# Side-chain changes in a minibinder against an archaeal response regulatory domain

The target, a response regulatory domain-containing protein from Archaea, presents a chemically mixed site. Across its helices, a strand and nearby loops, aromatic and aliphatic side chains lie among charges of both signs. A binder must cover the nonpolar patches without stranding polar groups away from water.

Target sequence: MEHGCEERVYNFLLQDERVMPGRSQTLVAGTSDLFLQSRITELAVSLGVAAYFAADSAGLKRQVTPDTVLVVLDLSDPDYDPFEAARDMKGAWPSLQILGFFPHVKAELRTQGERAGVDVIVPNSKFLETLKKVLEQEVRPPE

The starting design has 64 residues in three helices: QSIDEFFKEIGKDANELTVLALRLLIYQREEAARRSGSPAALKRVARMMELLVDLEEEVRRRAQ

In silico complex, binder last:
């Protein structure tokens, strides 16, 4: 029962092109927050973009491909150094766009992001709105 | 925050796109759990799948 039921759900989900897009453009985000992950994924899918998540700099870099149009960094993330990650990725992929977000009360994170090469930096309250605008600019039109 | 609490909270304003997004996230977490071999991670994913089925039904009901 458990094995057969889970297998049917798993197989169904794998066959949905929207769930497993084969050649979609991607974004990679450095956040483990499930609420943020769900909101980022909602927006990405609405624009035909596959969203991937990592908990550290190595995971972020592993997920960047030539189809990656955006990297998203929580500049206040406690689990990795987002400024080191930004510098590394800009060194490896100078044209890769990086969007950072931060709690407005921690204004020093904006300055640190600018110094690390983050291209667009917004307070948390502007994040989803800005993500939408940036993705719309970076995504190739379908077909 | 527990996964049950997360699904309760996100379910308040969930729509079909929310369900799709959660499906994709669960797939990524299952892949990671399989790579790690962690029974606890696999159990968490199984619980998320159960909660997703319930949420999908609820969202479908609201759309009618």
């Amino acid at each position: 029962m458990e094995h057969g039921c889970e297998e049917r759900v798993y197989n169904f989900l794998l066959q949905d092109e929207r769930v497993m897009p084969g050649r979609s453009q991607t974004l990679v985000a450095g956040t483990s927050d499930l609420f943020l992950q769900s909101r980022i994924t909602e927006l990405a899918v609405s624009l035909g973009v596959a969203a991937y998540f990592a908990a550290d700099s190595a995971g972020l870099k592993r997920q960047v491909t030539p189809d990656t149009v955006l990297v998203v960094l929580d500049l206040s993330d406690p689990d990795y150094d987002p400024f080191e990650a930004a510098r590394d990725m800009k060194g490896a992929w100078p044209s890769l766009q990086i969007l950072g977000f931060f709690p407005h009360v921690k204004a020093e994170l904006r300055t640190q992001g600018e110094r690390a090469g983050v291209d667009v930096i917004v307070p948390n309250s502007k994040f989803l709105e800005t993500l939408k605008k940036v993705l719309e600019q970076e995504v190739r039109p379908p077909e | 925050q527990s996964i049950d609490e997360f699904f309760k909270e996100i379910g308040k304003d969930a729509n079909e796109l929310t369900v799709l997004a959660l499906r994709l996230l669960i797939y990524q977490r299952e892949e990671a759990a399989r790579r790690s071999g962690s029974p606890a991670a696999l159990k968490r994913v199984a619980r998320m799948m159960e909660l997703l089925v319930d949420l999908e039904e609820e969202v479908r009901r609201r759309a009618q």

All structures described here, and all gains, losses and ties, are computed rather than measured.

## 1. L25K

Our calculations indicate that L25K strongly disfavors complex formation. Leu25, in binder helix 2, rests against the target's Gln37, Ser38 and Phe53, whereas the lysine variant cannot be placed reliably on the target. Burying a charge beside the aromatic ring is probably too costly.

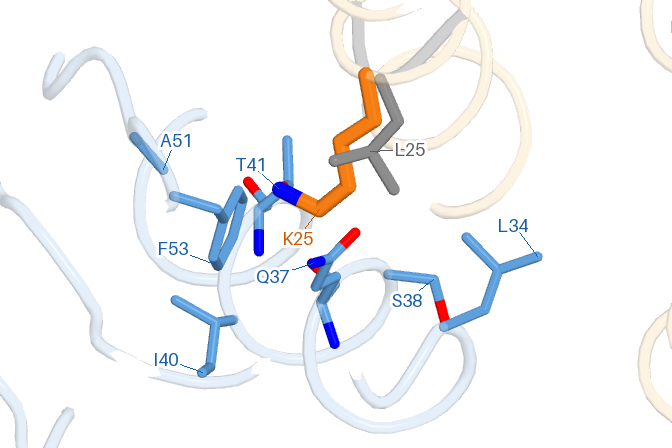
L25K on the earlier pose near target Gln37, Ser38 and Phe53, with the old side chain gray, the new one orange and target residues blue. Here and below, any dashes link polar atoms that lie close in one sampled model; the description keeps to bonds found in a majority of the models.

## 2. L17V+A21S

In the modelling, L17V+A21S appears to compromise binding severely. On binder helix 2, Leu17 touches target Glu42 and Val45, and Ala21 sits against Thr41 and Glu42. The variant has no dependable binding geometry. Valine's shorter reach or serine's buried hydroxyl could be responsible, but their effects cannot be separated.

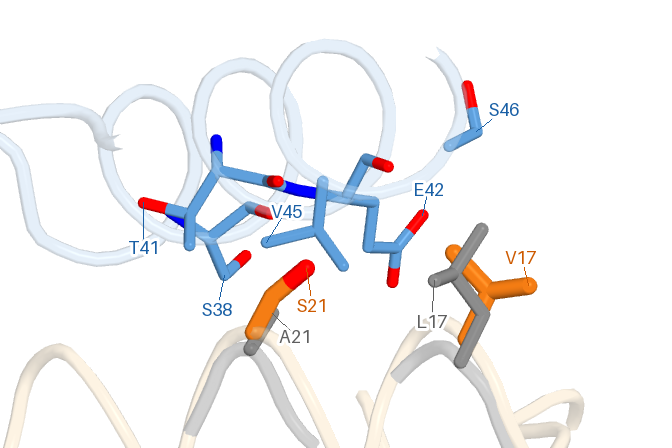
L17V+A21S on the earlier pose, with target Thr41, Glu42 and Val45.

## 3. Q28Y

Of the best design so far and the Q28Y variant, the better predicted binder is the former, by a wide margin. Gln28, in binder helix 2, hydrogen-bonds to the backbone of target Ala51 and lies against Tyr52. With tyrosine, the docking becomes uncertain. A bulky ring probably cannot reproduce the amide's fit to this strand.

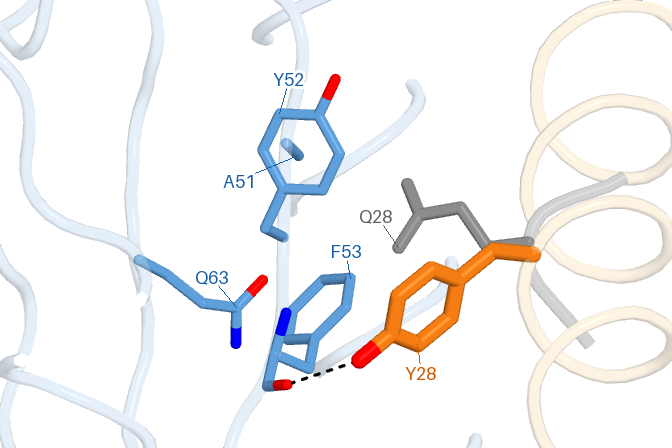
Q28Y beside target Ala51, Tyr52 and Phe53.

## 4. E56R

The calculations indicate that E56R favors complex formation. Glu56, in binder helix 3, has no lasting partner, while arginine lies against target Phe12 and hydrogen-bonds to Gln15. The binder also shifts, bringing its Arg23, Met48 and Met49 against target Asp16, Leu34 and Val9, respectively. The gain may reflect this reseating as much as arginine's own contacts. E56R is carried forward.

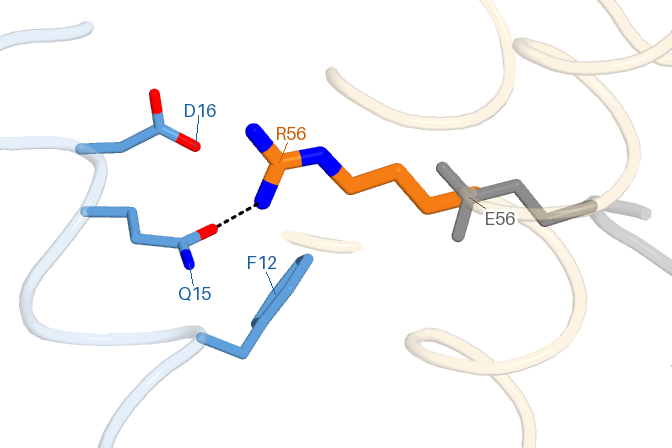
E56R near target Phe12, Gln15 and Asp16.

## 5. D54W

D54W appears to weaken predicted binding sharply. Asp54, in binder helix 3, forms a salt bridge with target Arg8, and the tryptophan variant yields no trustworthy complex. The change removes a complementary charge and adds considerable bulk, either of which might matter.

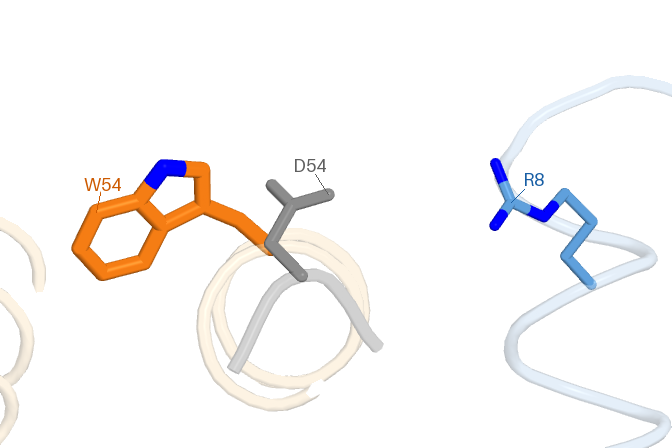
D54W beside target Arg8.

## 6. E57F

Between the best design so far and the E57F variant, the former is expected to bind better. Glu57, in binder helix 3, only grazes target Arg8, and phenylalanine finds no stable partner. Binder Glu50, Leu52 and Val53 lose their respective contacts with target Cys5, Phe12 and Arg8, suggesting that the ring unsettles this helix.

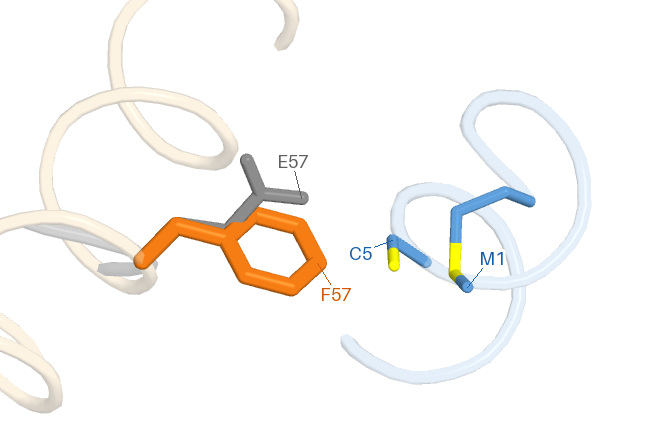
E57F near target Met1 and Cys5, with the old binder laid onto the new pose.

## 7. D54Y

Our calculations show D54Y greatly disfavoring complex formation. The carboxylate that pairs with target Arg8 is again removed, and no reliable arrangement emerges. Tyrosine fares like tryptophan despite its hydroxyl, so this position seems unsuited to large neutral rings.

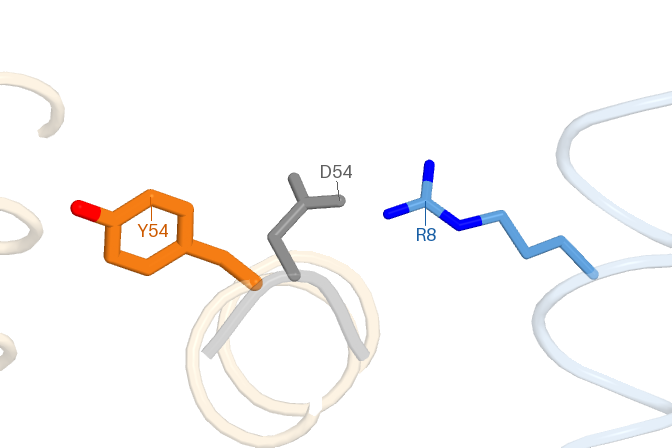
D54Y on the earlier pose, beside target Arg8.

## 8. F6L+R56L

As modelled, F6L+R56L appears to compromise binding. Phe6, in binder helix 1, touches target Leu34, Phe35 and Ser38, but leucine retains only Leu34. Leu56 gives up arginine's contacts with target Phe12 and Gln15. The binder moves, its Leu20 reaching target Leu13 while its Arg23 leaves Phe12 and Asp16. Either change could contribute to the loss.

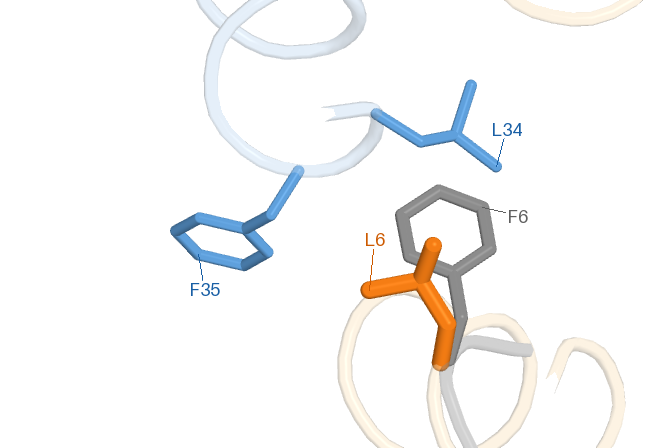
F6L near target Leu34 and Phe35, with the old binder laid onto the new pose.

## 9. F6L

Comparing the best design so far with F6L alone, the stronger predicted binder is the former. Leucine again keeps target Leu34 but misses Phe35 and Ser38. The pose shifts, separating binder Leu20 from target Val45 and binder Arg23 from Phe12 and Asp16. F6L is thus unfavorable even with Arg56 present, perhaps because it covers too little of this patch.

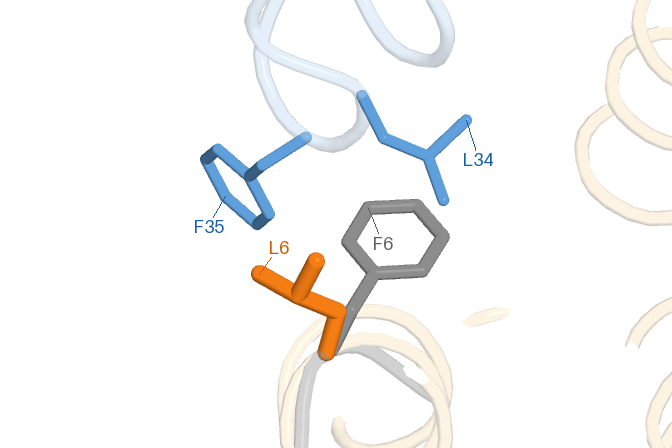
F6L alone near target Leu34 and Phe35, with the old binder laid onto the new pose.

## 10. F6I+L24E

By our calculations, F6I+L24E favors complex formation. Ile6 loses target Ser38 but, unlike leucine, holds both Leu34 and Phe35. In binder helix 2, Leu24 touches target Val19, whereas glutamate forms a salt bridge with neighboring Arg18. Binder Ile10, Leu17 and Tyr27 gain contacts with target Ser38, Ser46 and Arg18, respectively, while binder Arg23 leaves Asp16. Isoleucine's shape and the new charge pair are both plausible contributors. The changes are carried forward together.

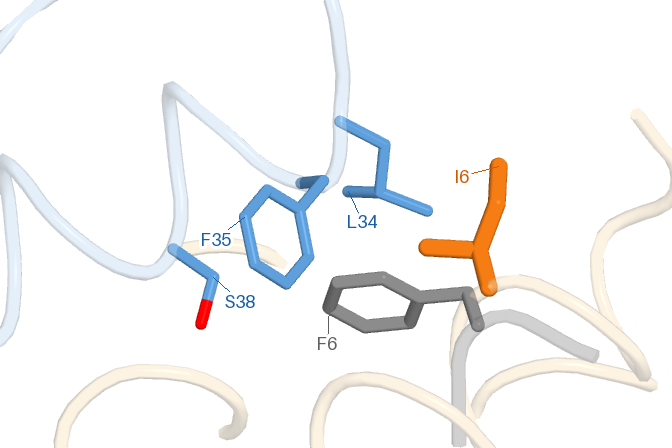
F6I beside target Leu34, Phe35 and Ser38.

## 11. Q28L

In the modelling, Q28L appears to impair binding greatly. Leucine still touches target Tyr52 but cannot hydrogen-bond to the Ala51 backbone. New contacts from binder Thr18 to target Glu42, and from binder Glu24 to the Val19 backbone, do not compensate. Together with Q28Y, this suggests that the strand needs glutamine's amide.

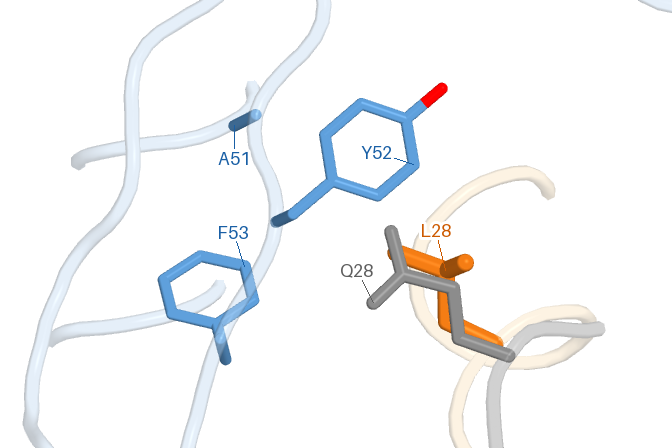
Q28L beside target Ala51, Tyr52 and Phe53.

## 12. I10L+E57R

Of the best design so far and the I10L+E57R variant, neither is the better predicted binder. In binder helix 1, Leu10 meets target Phe35 and Ser38 just as isoleucine does. Position 57 has no persistent partner before or after, and binder Arg23 loses target Phe12. The swap of similar aliphatic groups seems tolerated, but the pair is not retained.

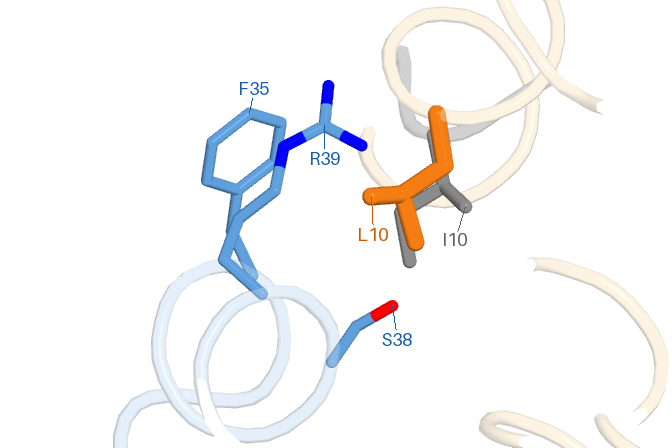
I10L near target Phe35, Ser38 and Arg39.

## 13. I10H

The calculations indicate that I10H heavily disfavors complex formation. Replacing the isoleucine that covers target Phe35 and Ser38 leaves the binder's placement unresolved. A flat, polar imidazole probably suits this spot less well than either aliphatic side chain.

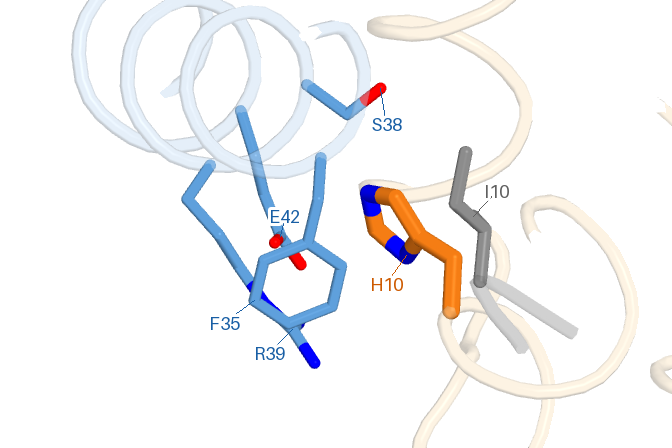
I10H near target Phe35, Ser38, Arg39 and Glu42.

## 14. M48D

M48D appears to reduce predicted binding drastically. Met48, in binder helix 3, touches target Leu34, and the aspartate variant gives no credible docking. A short carboxylate is a poor partner for leucine and might also disturb the binder's own helical packing.

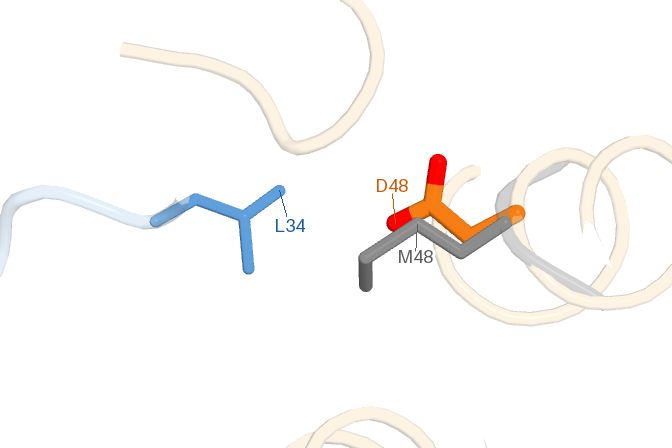
M48D on the earlier pose, beside target Leu34.

## 15. I6L+Y27D

Between the best design so far and the I6L+Y27D variant, the model prefers the former as a binder. Leu6 again keeps target Leu34 and misses Phe35, and binder Ile10 loses Ser38. In helix 2, Asp27 replaces tyrosine's packing against target Arg18 with a salt bridge, while binder Glu24 gains one with Arg23. The decline resembles the earlier leucine variants, so it cannot be assigned to aspartate.

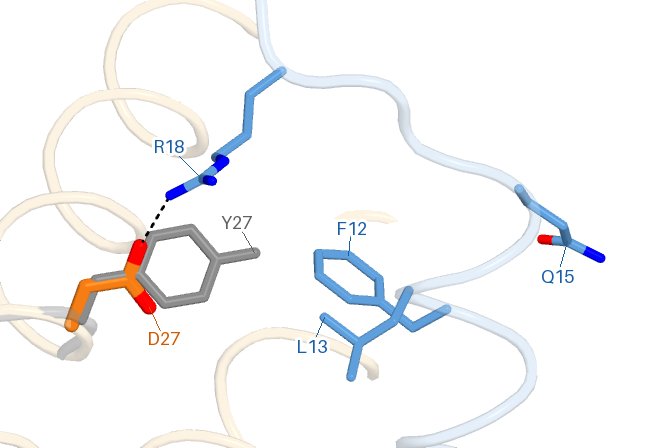
Y27D near target Leu13 and Arg18.

## 16. R29Y

Our calculations suggest that R29Y favors complex formation. Arg29, in binder helix 2, hydrogen-bonds to target Gln37. Tyrosine keeps a hydrogen bond to that residue and also lies against both Gln37 and Leu34. The benefit probably comes from covering nonpolar surface while still satisfying the polar partner. R29Y is carried forward.

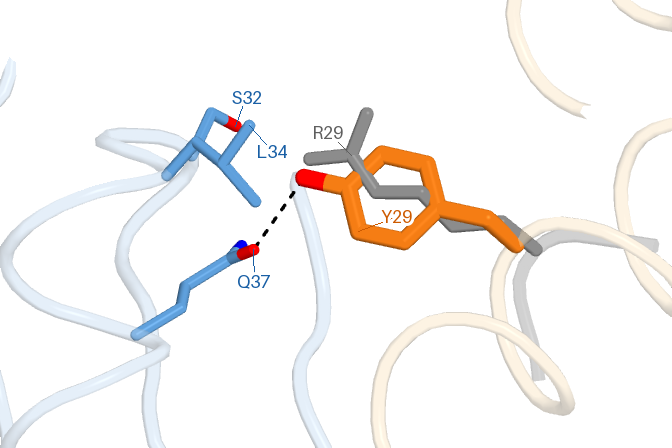
R29Y near target Ser32, Leu34 and Gln37.

## 17. E50R

As modelled, E50R appears neutral for binding. Glu50, in binder helix 3, touches target Cys5, while arginine makes no lasting contact. Binder Val53 also loses target Phe12, and the salt bridge from binder Asp54 to target Arg8 disappears. That bridge therefore seems dispensable here, so its loss alone may not explain D54W and D54Y. E50R is not retained.

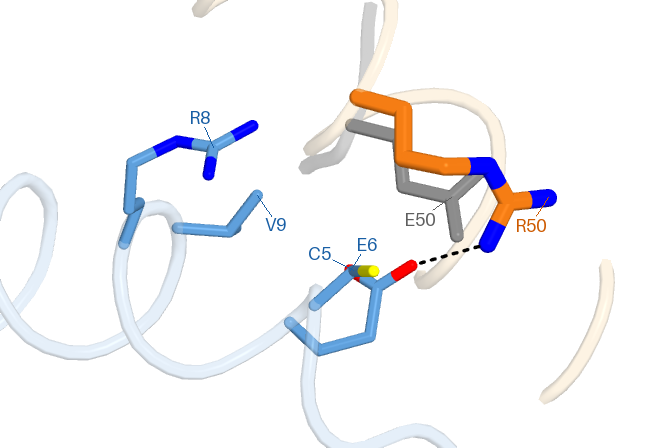
E50R near target Cys5, Arg8 and Val9.

## 18. L17D

Of the best design so far and the L17D variant, the better predicted binder is the former, by far. Binder Leu17 spans target Glu42, Val45 and Ser46, and with aspartate no convincing complex is found. The change probably sacrifices nonpolar contact with Val45 while introducing repulsion from Glu42.

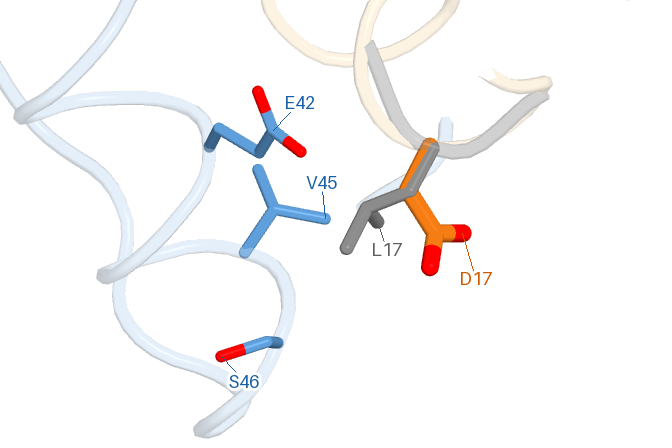
L17D on the earlier pose, with target Glu42, Val45 and Ser46.

## 19. Y27Q+R56M

The calculations indicate that Y27Q+R56M is neutral toward complex formation. Binder Tyr27 touches target Leu13 and Arg18, and binder Arg56 touches Phe12, but neither replacement engages the target consistently. Binder Leu25 gains target Ser38, and binder Glu24 pairs with Arg23. The contacts do not readily explain the tie, and the pair is not retained.

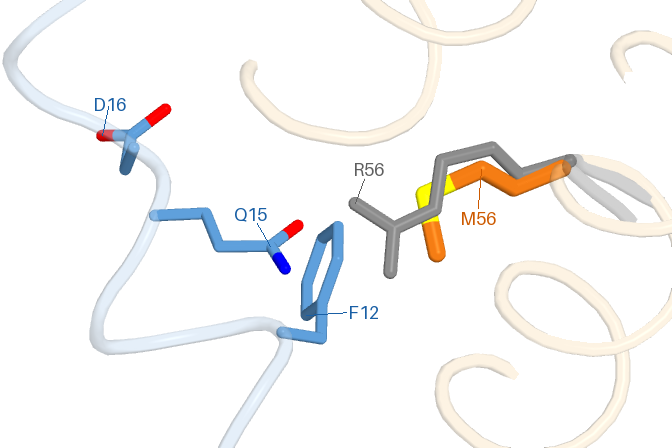
R56M near target Phe12, Gln15 and Asp16.

## What this target wants from a binder

The best design overall is design 16, which carries F6I+L24E+R29Y+E56R and is predicted to bind far better than the start, with a confidently modelled interface.

Final sequence: QSIDEIFKEIGKDANELTVLALRELIYQYEEAARRSGSPAALKRVARMMELLVDLREEVRRRAQ

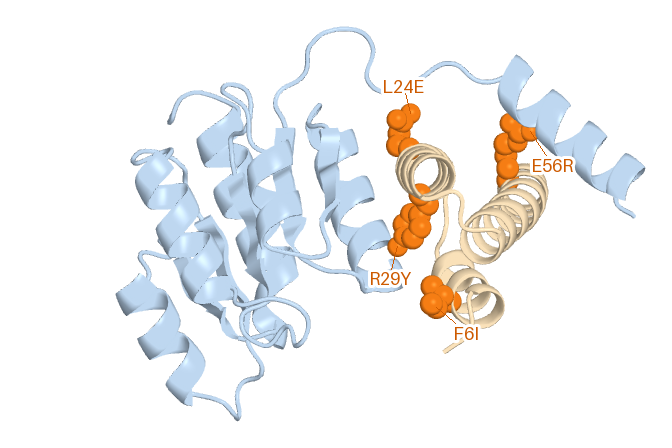
The final complex, with the target pale blue, the binder pale orange and side chains that differ from the start as orange spheres.

The predictions favor nonpolar coverage of the target helix running from Leu34 to Ser46. Binder Ile6 and Ile10 cover Phe35, Leu17 meets Val45, Ala21 sits against Thr41, and Leu25 reaches Leu34 and the strand residue Phe53. Position 6 appears shape-sensitive, with isoleucine or phenylalanine reaching Phe35 where leucine does not.

Polar groups are favored where they meet specific partners. Binder Gln28 hydrogen-bonds to the backbone of target Ala51 and Phe53, and Tyr29 combines a hydrogen bond to Gln37 with packing against Leu34. Binder Glu24, introduced only alongside Ile6, finally bonds to the target's Val19 backbone. Arginine is preferred to glutamate at position 56, beside target Phe12, although methionine is tolerated there together with Gln27.

The predictions argue against charges at binder positions 17, 25 and 48, histidine at 10, leucine at 6, and the L17V+A21S combination. They also disfavor replacing Gln28 with leucine or tyrosine, and placing aromatic rings at 54 or 57.